Substitutions in an antibody Fv modelled against a bacterial DUF6883 protein

A loop phenylalanine stands out in the site that this antibody Fv covers on its target, a bacterial DUF6883 domain-containing protein. Much of the remaining site is polar and rich in arginine, lysine and histidine.

Target sequence: MRLPHGDQAIVEMVKLQEYCLSPTHPRGRHKARVFAAVLGITADNAEILRDALLRAALAGDAILTSQDAFGQRYVIDFQMQGPRGTAIVRSAWIVRTGEHIPRLTSCYVR

Starting Fv: VH: QITLKESGPTLVKPTQTLTLTCTVSGFSLTKDNVHWIRQPPGKALEWLGVIDVKGKTKYNAAFMSRLTITKDNSKNQVVLTMNNMDPVDTATYYCARSEEDDGVLDYWGQGTLVTVSS VL: DIQMTQSPSSLSASVGDRVTITCKASQDLLEKFAWYQQKPGKAPKLLIYDAEYRDTGVPDRFSGSGYGTDFTFTISSLQPEDIATYFCQQALTGSATFGQGTKLEIK

Structure prediction before any mutation:
């Protein structure tokens, strides 16, 4: 299926720079290491990943993974090319209860 | 350093209401969720509920009729209220943190044992 | 409601043994799955998140794998300090459903 309102999806740079691409975040550092090694993506060129995530939100195949009092959660897997190579990236999204715009919660190289 | 600490009574009589306070430090209740979990002696962990960054709650269906979780962001406190306590509710009660939009409980309080007996 | 079935309920092994614990979910979790260690008298401690990643400070003898409904936790070489109860947890929803636990003892 398509991500609801995927053309309005929000990817916060702080989520990328301070979590997914952060070499110092306790759980994000494993994601960051793989992004750098496989795709050549770091916090310094995070816009490459943001732009790919926005394209995936628009056109990718979304899987609804949960629905509860906090909202609906979706996953989109997509292939992207970075400065160092190509990989499949998994992105996780939420549409919070009472909202309709999806927001990125996490992403990592599969 | 992120910490959570449970406080409240250690002995409660049957039918009474339990009130426990989780005091947090090293993170903001406006940015992270807090869960309550209990563990009867020698038994499995039982998830009780969660309060999110916006103050919305979700409860385990088995407990939702007698369970309330509230918080005060400025005091860094999350409060569990559980009505009509019974001896089977004797357990160690924990509070734990998850990051917003994440189901993983990365920091836990030390727990407080609550005994329910007449 | 998501149910978590953890096996075995107890396990006895020798120092240096490879230990394997499994957990089955009643519905597809993708990789949204975690493992916890609880030493006697202590709070649970996160070991593995997203089925396969070790949390900070977790020794590399601890590993996890799985996707969907079947998840595995392994200690490659059991150490004396690994005496604990181990719990699996679904991390897919806003509720934190746990398995019943596996009590690990050194024989």
């Amino acid at each position: 299926m398509r991500l609801p309102h995927g053309d309005q999806a929000i990817v916060e740079m702080v989520k990328l720079q301070e979590y997914c691409l952060s070499p110092t975040h306790p759980r994000g550092r494993h994601k960051a290491r793989v992004f750098a090694a496989v795709l050549g993506i770091t916090a310094d060129n995070a816009e490459i990943l943001r732009d790919a995530l926005l394209r995936a939100a628009l056109a990718g195949d979304a899987i609804l993974t949960s629905q509860d009092a906090f909202g609906q959660r979706y996953v989109i897997d997509f292939q992207m090319q970075g400065p160092r190579g190509t990989a499949i990236v998994r992105s996780a999204w939420i549409v919070r209860t009472g909202e309709h715009i999806p927001r990125l919660t996490s992403c990592y190289v599969r | 350093q992120i910490t959570l600490k449970e406080s409240g009574p250690t002995l409660v009589k049957p039918t009474q209401t339990l009130t426990l306070t989780c005091t947090v430090s090293g993170f903001s209740l406006t940015k992270d969720n807090v869960h309550w979990i209990r563990q009867p002696p020698g038994k499995a962990l039982e998830w009780l509920g969660v309060i999110d960054v916006k103050g919305k709650t979700k409860y385990n269906a088995a407990f939702m009729s007698r369970l309330t979780i509230t918080k005060d962001n400025s005091k860094n406190q999350v409060v569990l209220t559980m009505n009509n306590m019974d001896p089977v509710d004797t357990a160690t009660y924990y509070c734990a943190r998850s990051e917003e939009d994440d189901g993983v409980l990365d920091y836990w309080g030390q727990g407080t044992l609550v005994t329910v007996s007449s | 409601d998501i149910q978590m079935t953890q096996s075995p309920s107890s396990l006895s092994a020798s120092v240096g043994d490879r230990v394997t614990i499994t957990c089955k979910a009643s519905q597809d979790l993708l990789e949204k799955f975690a493992w916890y260690q609880q030493k006697p008298g202590k709070a649970p401690k996160l070991l593995i998140y997203d089925a396969e990643y070790r949390d900070t400070g977790v020794p590399d003898r601890f590993s996890g794998s799985g996707y969907g409904t079947d998840f595995t936790f392994t200690i490659s070489s059991l150490q004396p300090e690994d005496i604990a109860t181990y719990f699996c947890q679904q991390a897919l929803t806003g509720s934190a459903t746990f398995g019943q636990g596996t009590k690990l003892e050194i024989k």

All structures and binding effects described here are computed predictions, not laboratory measurements. Antibody residues are labelled heavy or light and numbered sequentially along each chain. Each variant is compared with the reference, the best design up to that point.

The first variant combines heavy D102R and light L30F, and its affinity in silico falls far below that of the starting Fv. In the reference, heavy Asp102 in CDR-H3 grazes target Arg27, and light Leu30 in CDR-L1 rests on target Thr65 and Val75. The variant cannot be placed reliably on the target, so charge repulsion and crowding by the larger ring are only possible explanations. Neither substitution is kept.

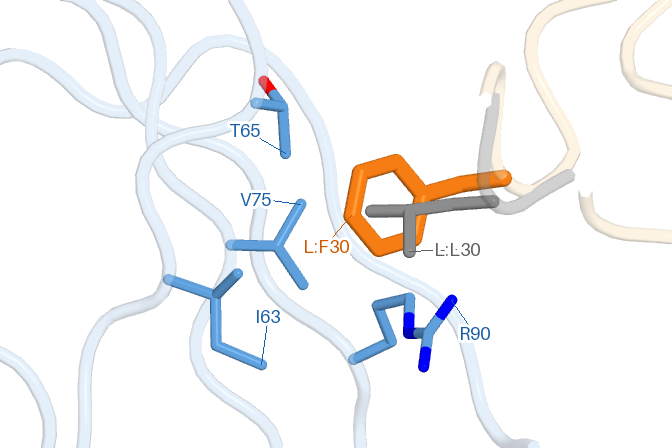
Light L30F beside target Ile63, Thr65, Val75 and Arg90, with the old side chain gray, the new one orange and target residues blue. Throughout, dashed lines are the polar contacts of just the one model drawn; the text goes by what most predictions agree on, which may be fewer bonds.

Light L92F and S95D, both in CDR-L3, leave predicted binding about the same. Light Phe92 keeps the leucine's contact with target Ser66, reaches Thr65 and adds a backbone hydrogen bond to Arg73. However, light Asp95 replaces an unengaged serine with a negative charge near target Asp68, and heavy Lys54 loses its salt bridge to target Glu99. Gains and costs may cancel, and the reference stands.

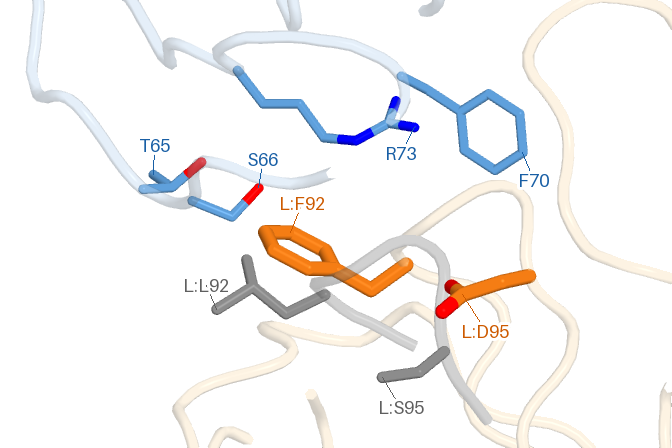
Light L92F and S95D with target Thr65, Ser66, Phe70 and Arg73.

For light T93D, computed affinity is essentially flat. The CDR-L3 threonine only brushes target Ser66, Asp68 and Arg73, whereas the aspartate brings a like charge close to Asp68. Light Leu92 leaves target Ser66, and light Gly94 loses its backbone hydrogen bond to target Asp68. The contacts do not explain why this costs so little. The substitution is not retained.

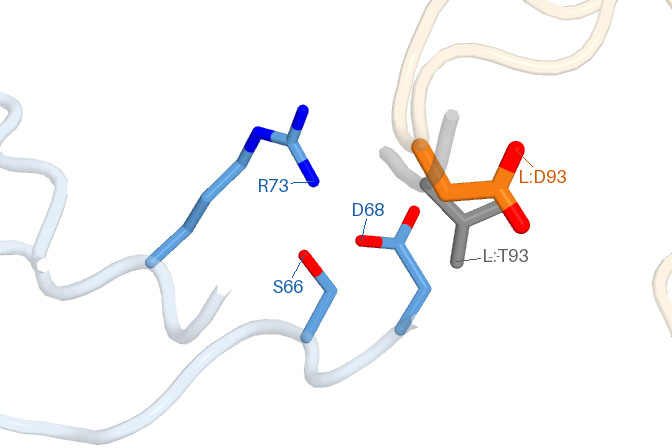
Light T93D with target Ser66, Asp68 and Arg73.

Heavy T57M with light T93S can be called neutral for predicted binding. Heavy residue 57 in CDR-H2 stays at the fringe of target Phe70, and light Ser93 is as marginal as the threonine, which may explain the tolerance. Heavy Lys56 trades a hydrogen bond to the target Thr97 backbone for contact with Phe70. The reference is unchanged.

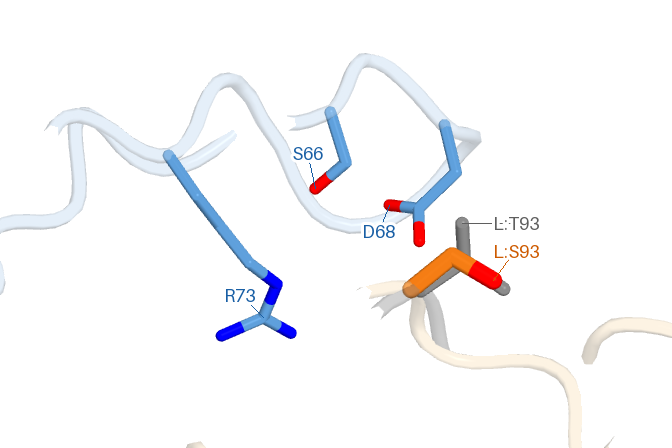
Light T93S with target Ser66, Asp68 and Arg73.

Variant light D55E, modelled against the target, shows no appreciable change in affinity. The CDR-L2 aspartate has no stable partner, while the longer glutamate reaches target Arg27 to form a salt bridge. That arginine already pairs with heavy Glu99 and Asp106, so another carboxylate may add little. Light Asp55 stays.

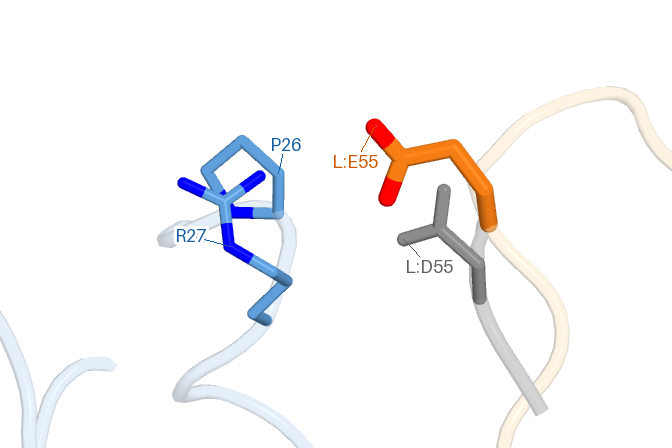
Light D55E with target Pro26 and Arg27.

In silico, heavy D52N with K54R raises affinity far above the reference. In CDR-H2, heavy Asn52 lies against target Phe70 as the aspartate did. Heavy Arg54 gives up the lysine's salt bridge to target Glu99 and settles against target Arg96 despite their shared charge. Elsewhere, heavy Lys56 shifts from target Thr97 to Phe70, and heavy Asp101 loses its salt bridge to target Arg96. A neutral amide is plausibly easier to bury beside an aromatic ring, and flat guanidinium groups can stack, but the two contributions cannot be separated. This variant becomes the reference.

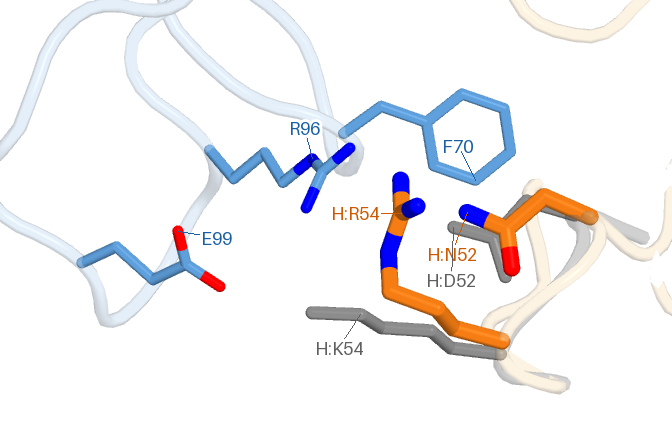
Heavy D52N and K54R with target Phe70, Arg96 and Glu99.

The next pair, heavy N52D and R54Y, is predicted to hurt binding severely. The restored aspartate makes no lasting contact with target Phe70, although the tyrosine still lies against target Arg96. Contact with that arginine therefore seems insufficient by itself, and the loss could reflect the returning charge, the missing guanidinium or both. Heavy Asn52 and Arg54 remain.

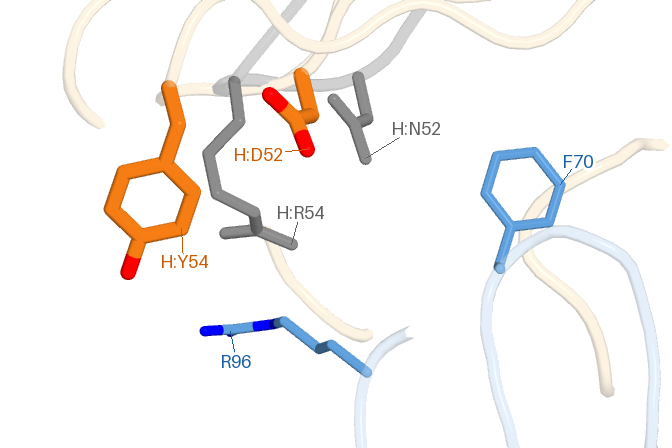
Heavy N52D and R54Y with target Phe70 and Arg96.

For light D50N with G94A, computed affinity is down. Light Asp50 in CDR-L2 forms a salt bridge with Lys31 on a target helix, which the neutral asparagine scarcely contacts. Light Ala94 in CDR-L3 preserves the backbone hydrogen bond to target Asp68 and adds contact with Phe70. Light Glu31 gains a salt bridge to target Arg90, while heavy Lys58 loses one to target Asp68 and light Tyr49 loses its packing against target His30. The broken pairing with target Lys31 is a plausible cause, though it is not tested alone. The pair is set aside.

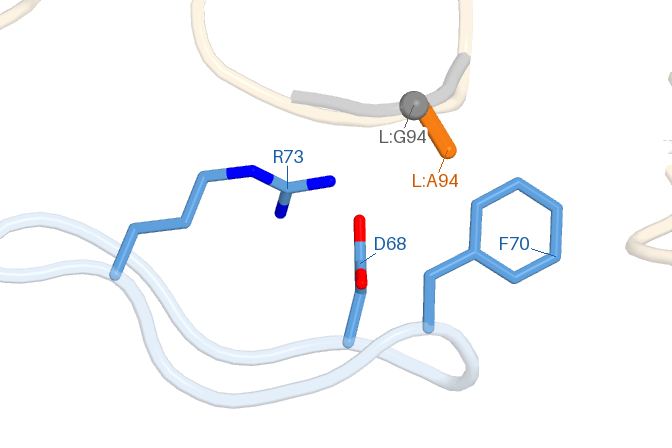
Light G94A with target Asp68, Phe70 and Arg73.

Light Y53T counts as a large loss for predicted binding. The CDR-L2 tyrosine lies against target His30, whereas the short, branched threonine finds no stable partner. Light Tyr49 in the framework also stops packing against that histidine, suggesting that the two rings hold it cooperatively. The reference keeps light Tyr53.

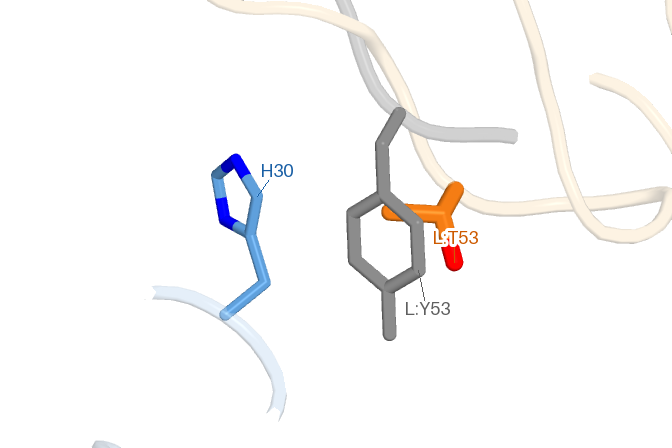
Light Y53T with target His30.

Variant heavy T57E shows about the same modelled affinity as the reference. Glutamate, like threonine, only skims target Ala69 and Phe70. Together with the earlier methionine, this suggests a peripheral position that is indifferent to side-chain chemistry. The substitution is not carried forward.

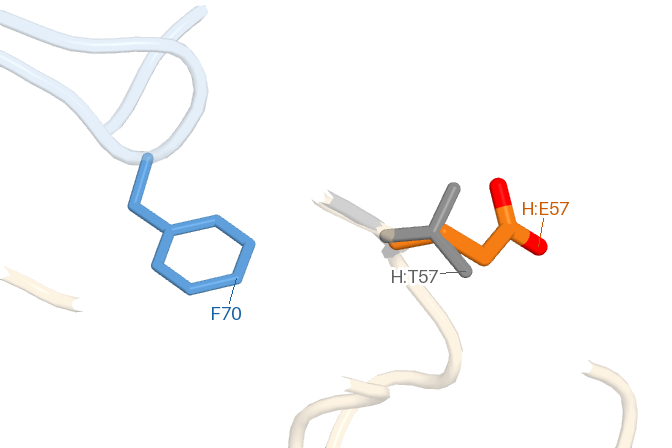
Heavy T57E with target Phe70.

In silico, heavy K56T with light G94A improves affinity over the reference. Heavy Thr56 maintains the lysine's contact with target Phe70 using a compact, uncharged side chain. Light Ala94 again brings a methyl group to that ring while keeping its backbone hydrogen bond to target Asp68. Heavy Lys58 loses its packing and salt bridge with target Asp68. A less charged, more complete enclosure of the ring may explain the gain, although neither substitution is isolated. Both enter the reference.

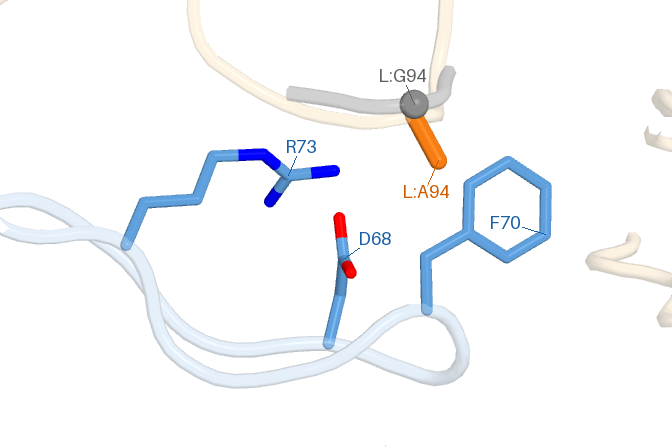
Light G94A with target Asp68, Phe70 and Arg73.

Heavy K58Q, also in CDR-H2, is predicted to help binding. The lysine rests against target Ala69; glutamine keeps that contact and adds a hydrogen bond to the Ala69 backbone. Heavy Thr56 now touches the same alanine. With the lysine no longer paired to target Asp68, a neutral amide probably suits this loop better. The substitution is carried forward.

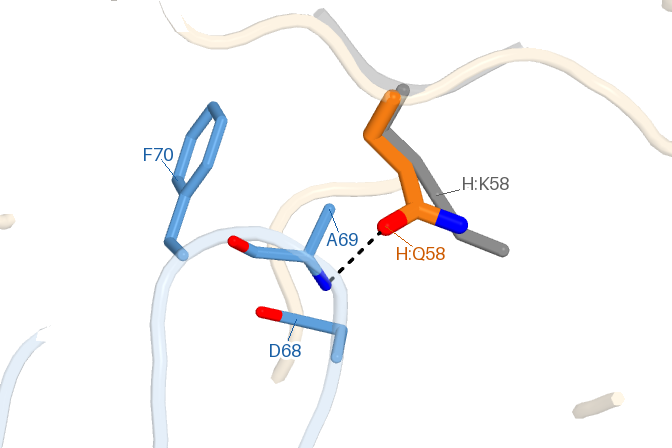
Heavy K58Q with target Asp68, Ala69 and Phe70.

For heavy N52D with R54M, computed affinity is sharply down. This time the aspartate stays against target Phe70, but methionine fails to hold the arginine's contact with target Arg96. Heavy Gln58 gains contact with target Asp68, and heavy Thr56 leaves target Ala69. Both variants that restore heavy Asp52 fare badly, consistent with a penalty for charge there, but both also remove heavy Arg54. The reference stands.

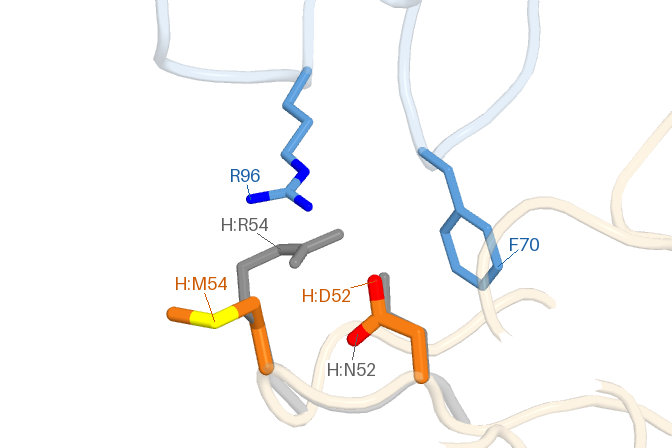
Heavy N52D and R54M with target Phe70 and Arg96.

Heavy Q58M is best described as neutral for predicted binding. Methionine forfeits the hydrogen bond to the target Ala69 backbone but spreads across Asp68, Ala69 and Phe70. Light Leu30 gains contact with target Thr65, while heavy Thr56 loses target Ala69. Broader packing may offset the missing hydrogen bond. Heavy Gln58 is retained.

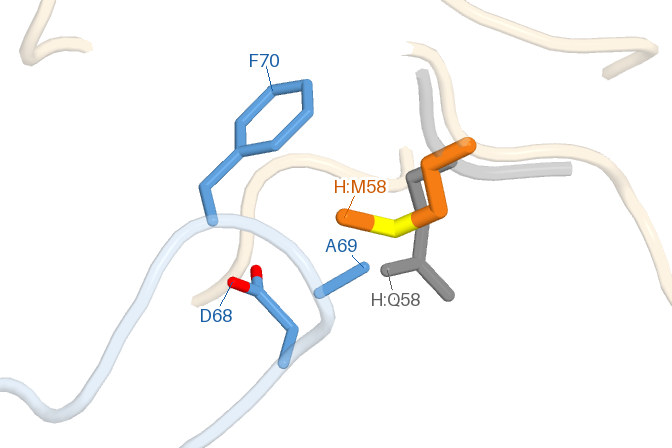
Heavy Q58M with target Asp68, Ala69 and Phe70.

Variant heavy E99R with D102I, modelled against the target, shows a large loss in affinity. In the reference, both CDR-H3 carboxylates form salt bridges with target Arg27, and heavy Glu99 also hydrogen bonds to target His25. These interactions disappear: heavy Arg99 confronts target Arg27 with a like charge, and heavy Ile102 contacts target Phe70 instead. Heavy Asp101 also loses its hold on target Lys15 and Thr105. The new nonpolar contact apparently cannot replace the charged network, and neither substitution is kept.

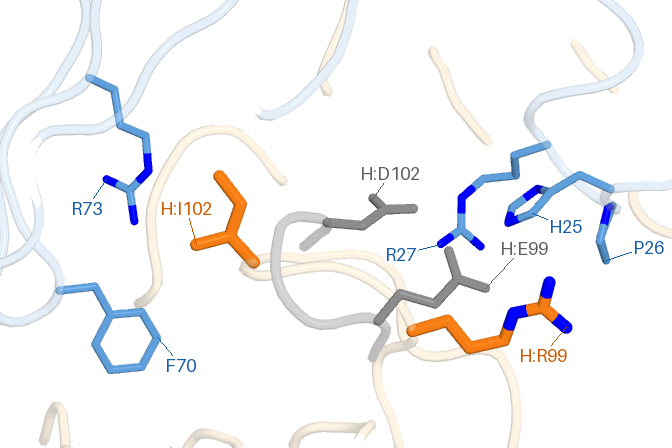
Heavy E99R and D102I with target His25, Pro26, Arg27, Phe70 and Arg73.

The best design overall carries heavy D52N, K54R, K56T and K58Q with light G94A. It is predicted to bind far better than the starting Fv, and its interface is modelled with confidence.

Final Fv: VH: QITLKESGPTLVKPTQTLTLTCTVSGFSLTKDNVHWIRQPPGKALEWLGVINVRGTTQYNAAFMSRLTITKDNSKNQVVLTMNNMDPVDTATYYCARSEEDDGVLDYWGQGTLVTVSS VL: DIQMTQSPSSLSASVGDRVTITCKASQDLLEKFAWYQQKPGKAPKLLIYDAEYRDTGVPDRFSGSGYGTDFTFTISSLQPEDIATYFCQQALTASATFGQGTKLEIK

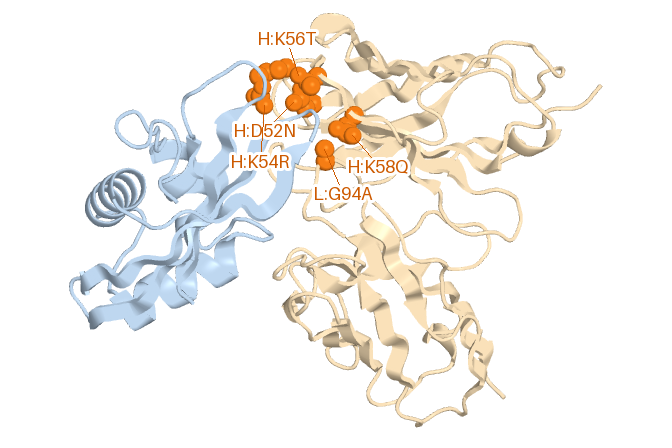
The final complex, with the target pale blue, the Fv pale orange and side chains that differ from the start as orange spheres.

The predictions favor uncharged side chains around target Ala69 and Phe70, supplied by heavy Val50, Asn52 and Thr56, light Ala94, and glutamine or methionine at heavy position 58. Heavy Arg54, lying against target Arg96, is favored in combination with heavy Asn52. Elsewhere, the target's basic residues meet acids: heavy Glu99, Asp102 and Asp106 at target Arg27, heavy Glu100 at target Arg96, heavy Asp101 at target Lys15, and light Asp50 at target Lys31. Target His30 appears to want an aromatic ring at light position 53, supported by light Tyr49. The substitutions tried at heavy position 57 and light positions 55, 92, 93 and 95 offer little. The predictions argue against shortening light Tyr53, removing the acids that face target Arg27 and Lys31, or replacing the heavy Asn52 and Arg54 pair, although the last two cautions rest on paired substitutions.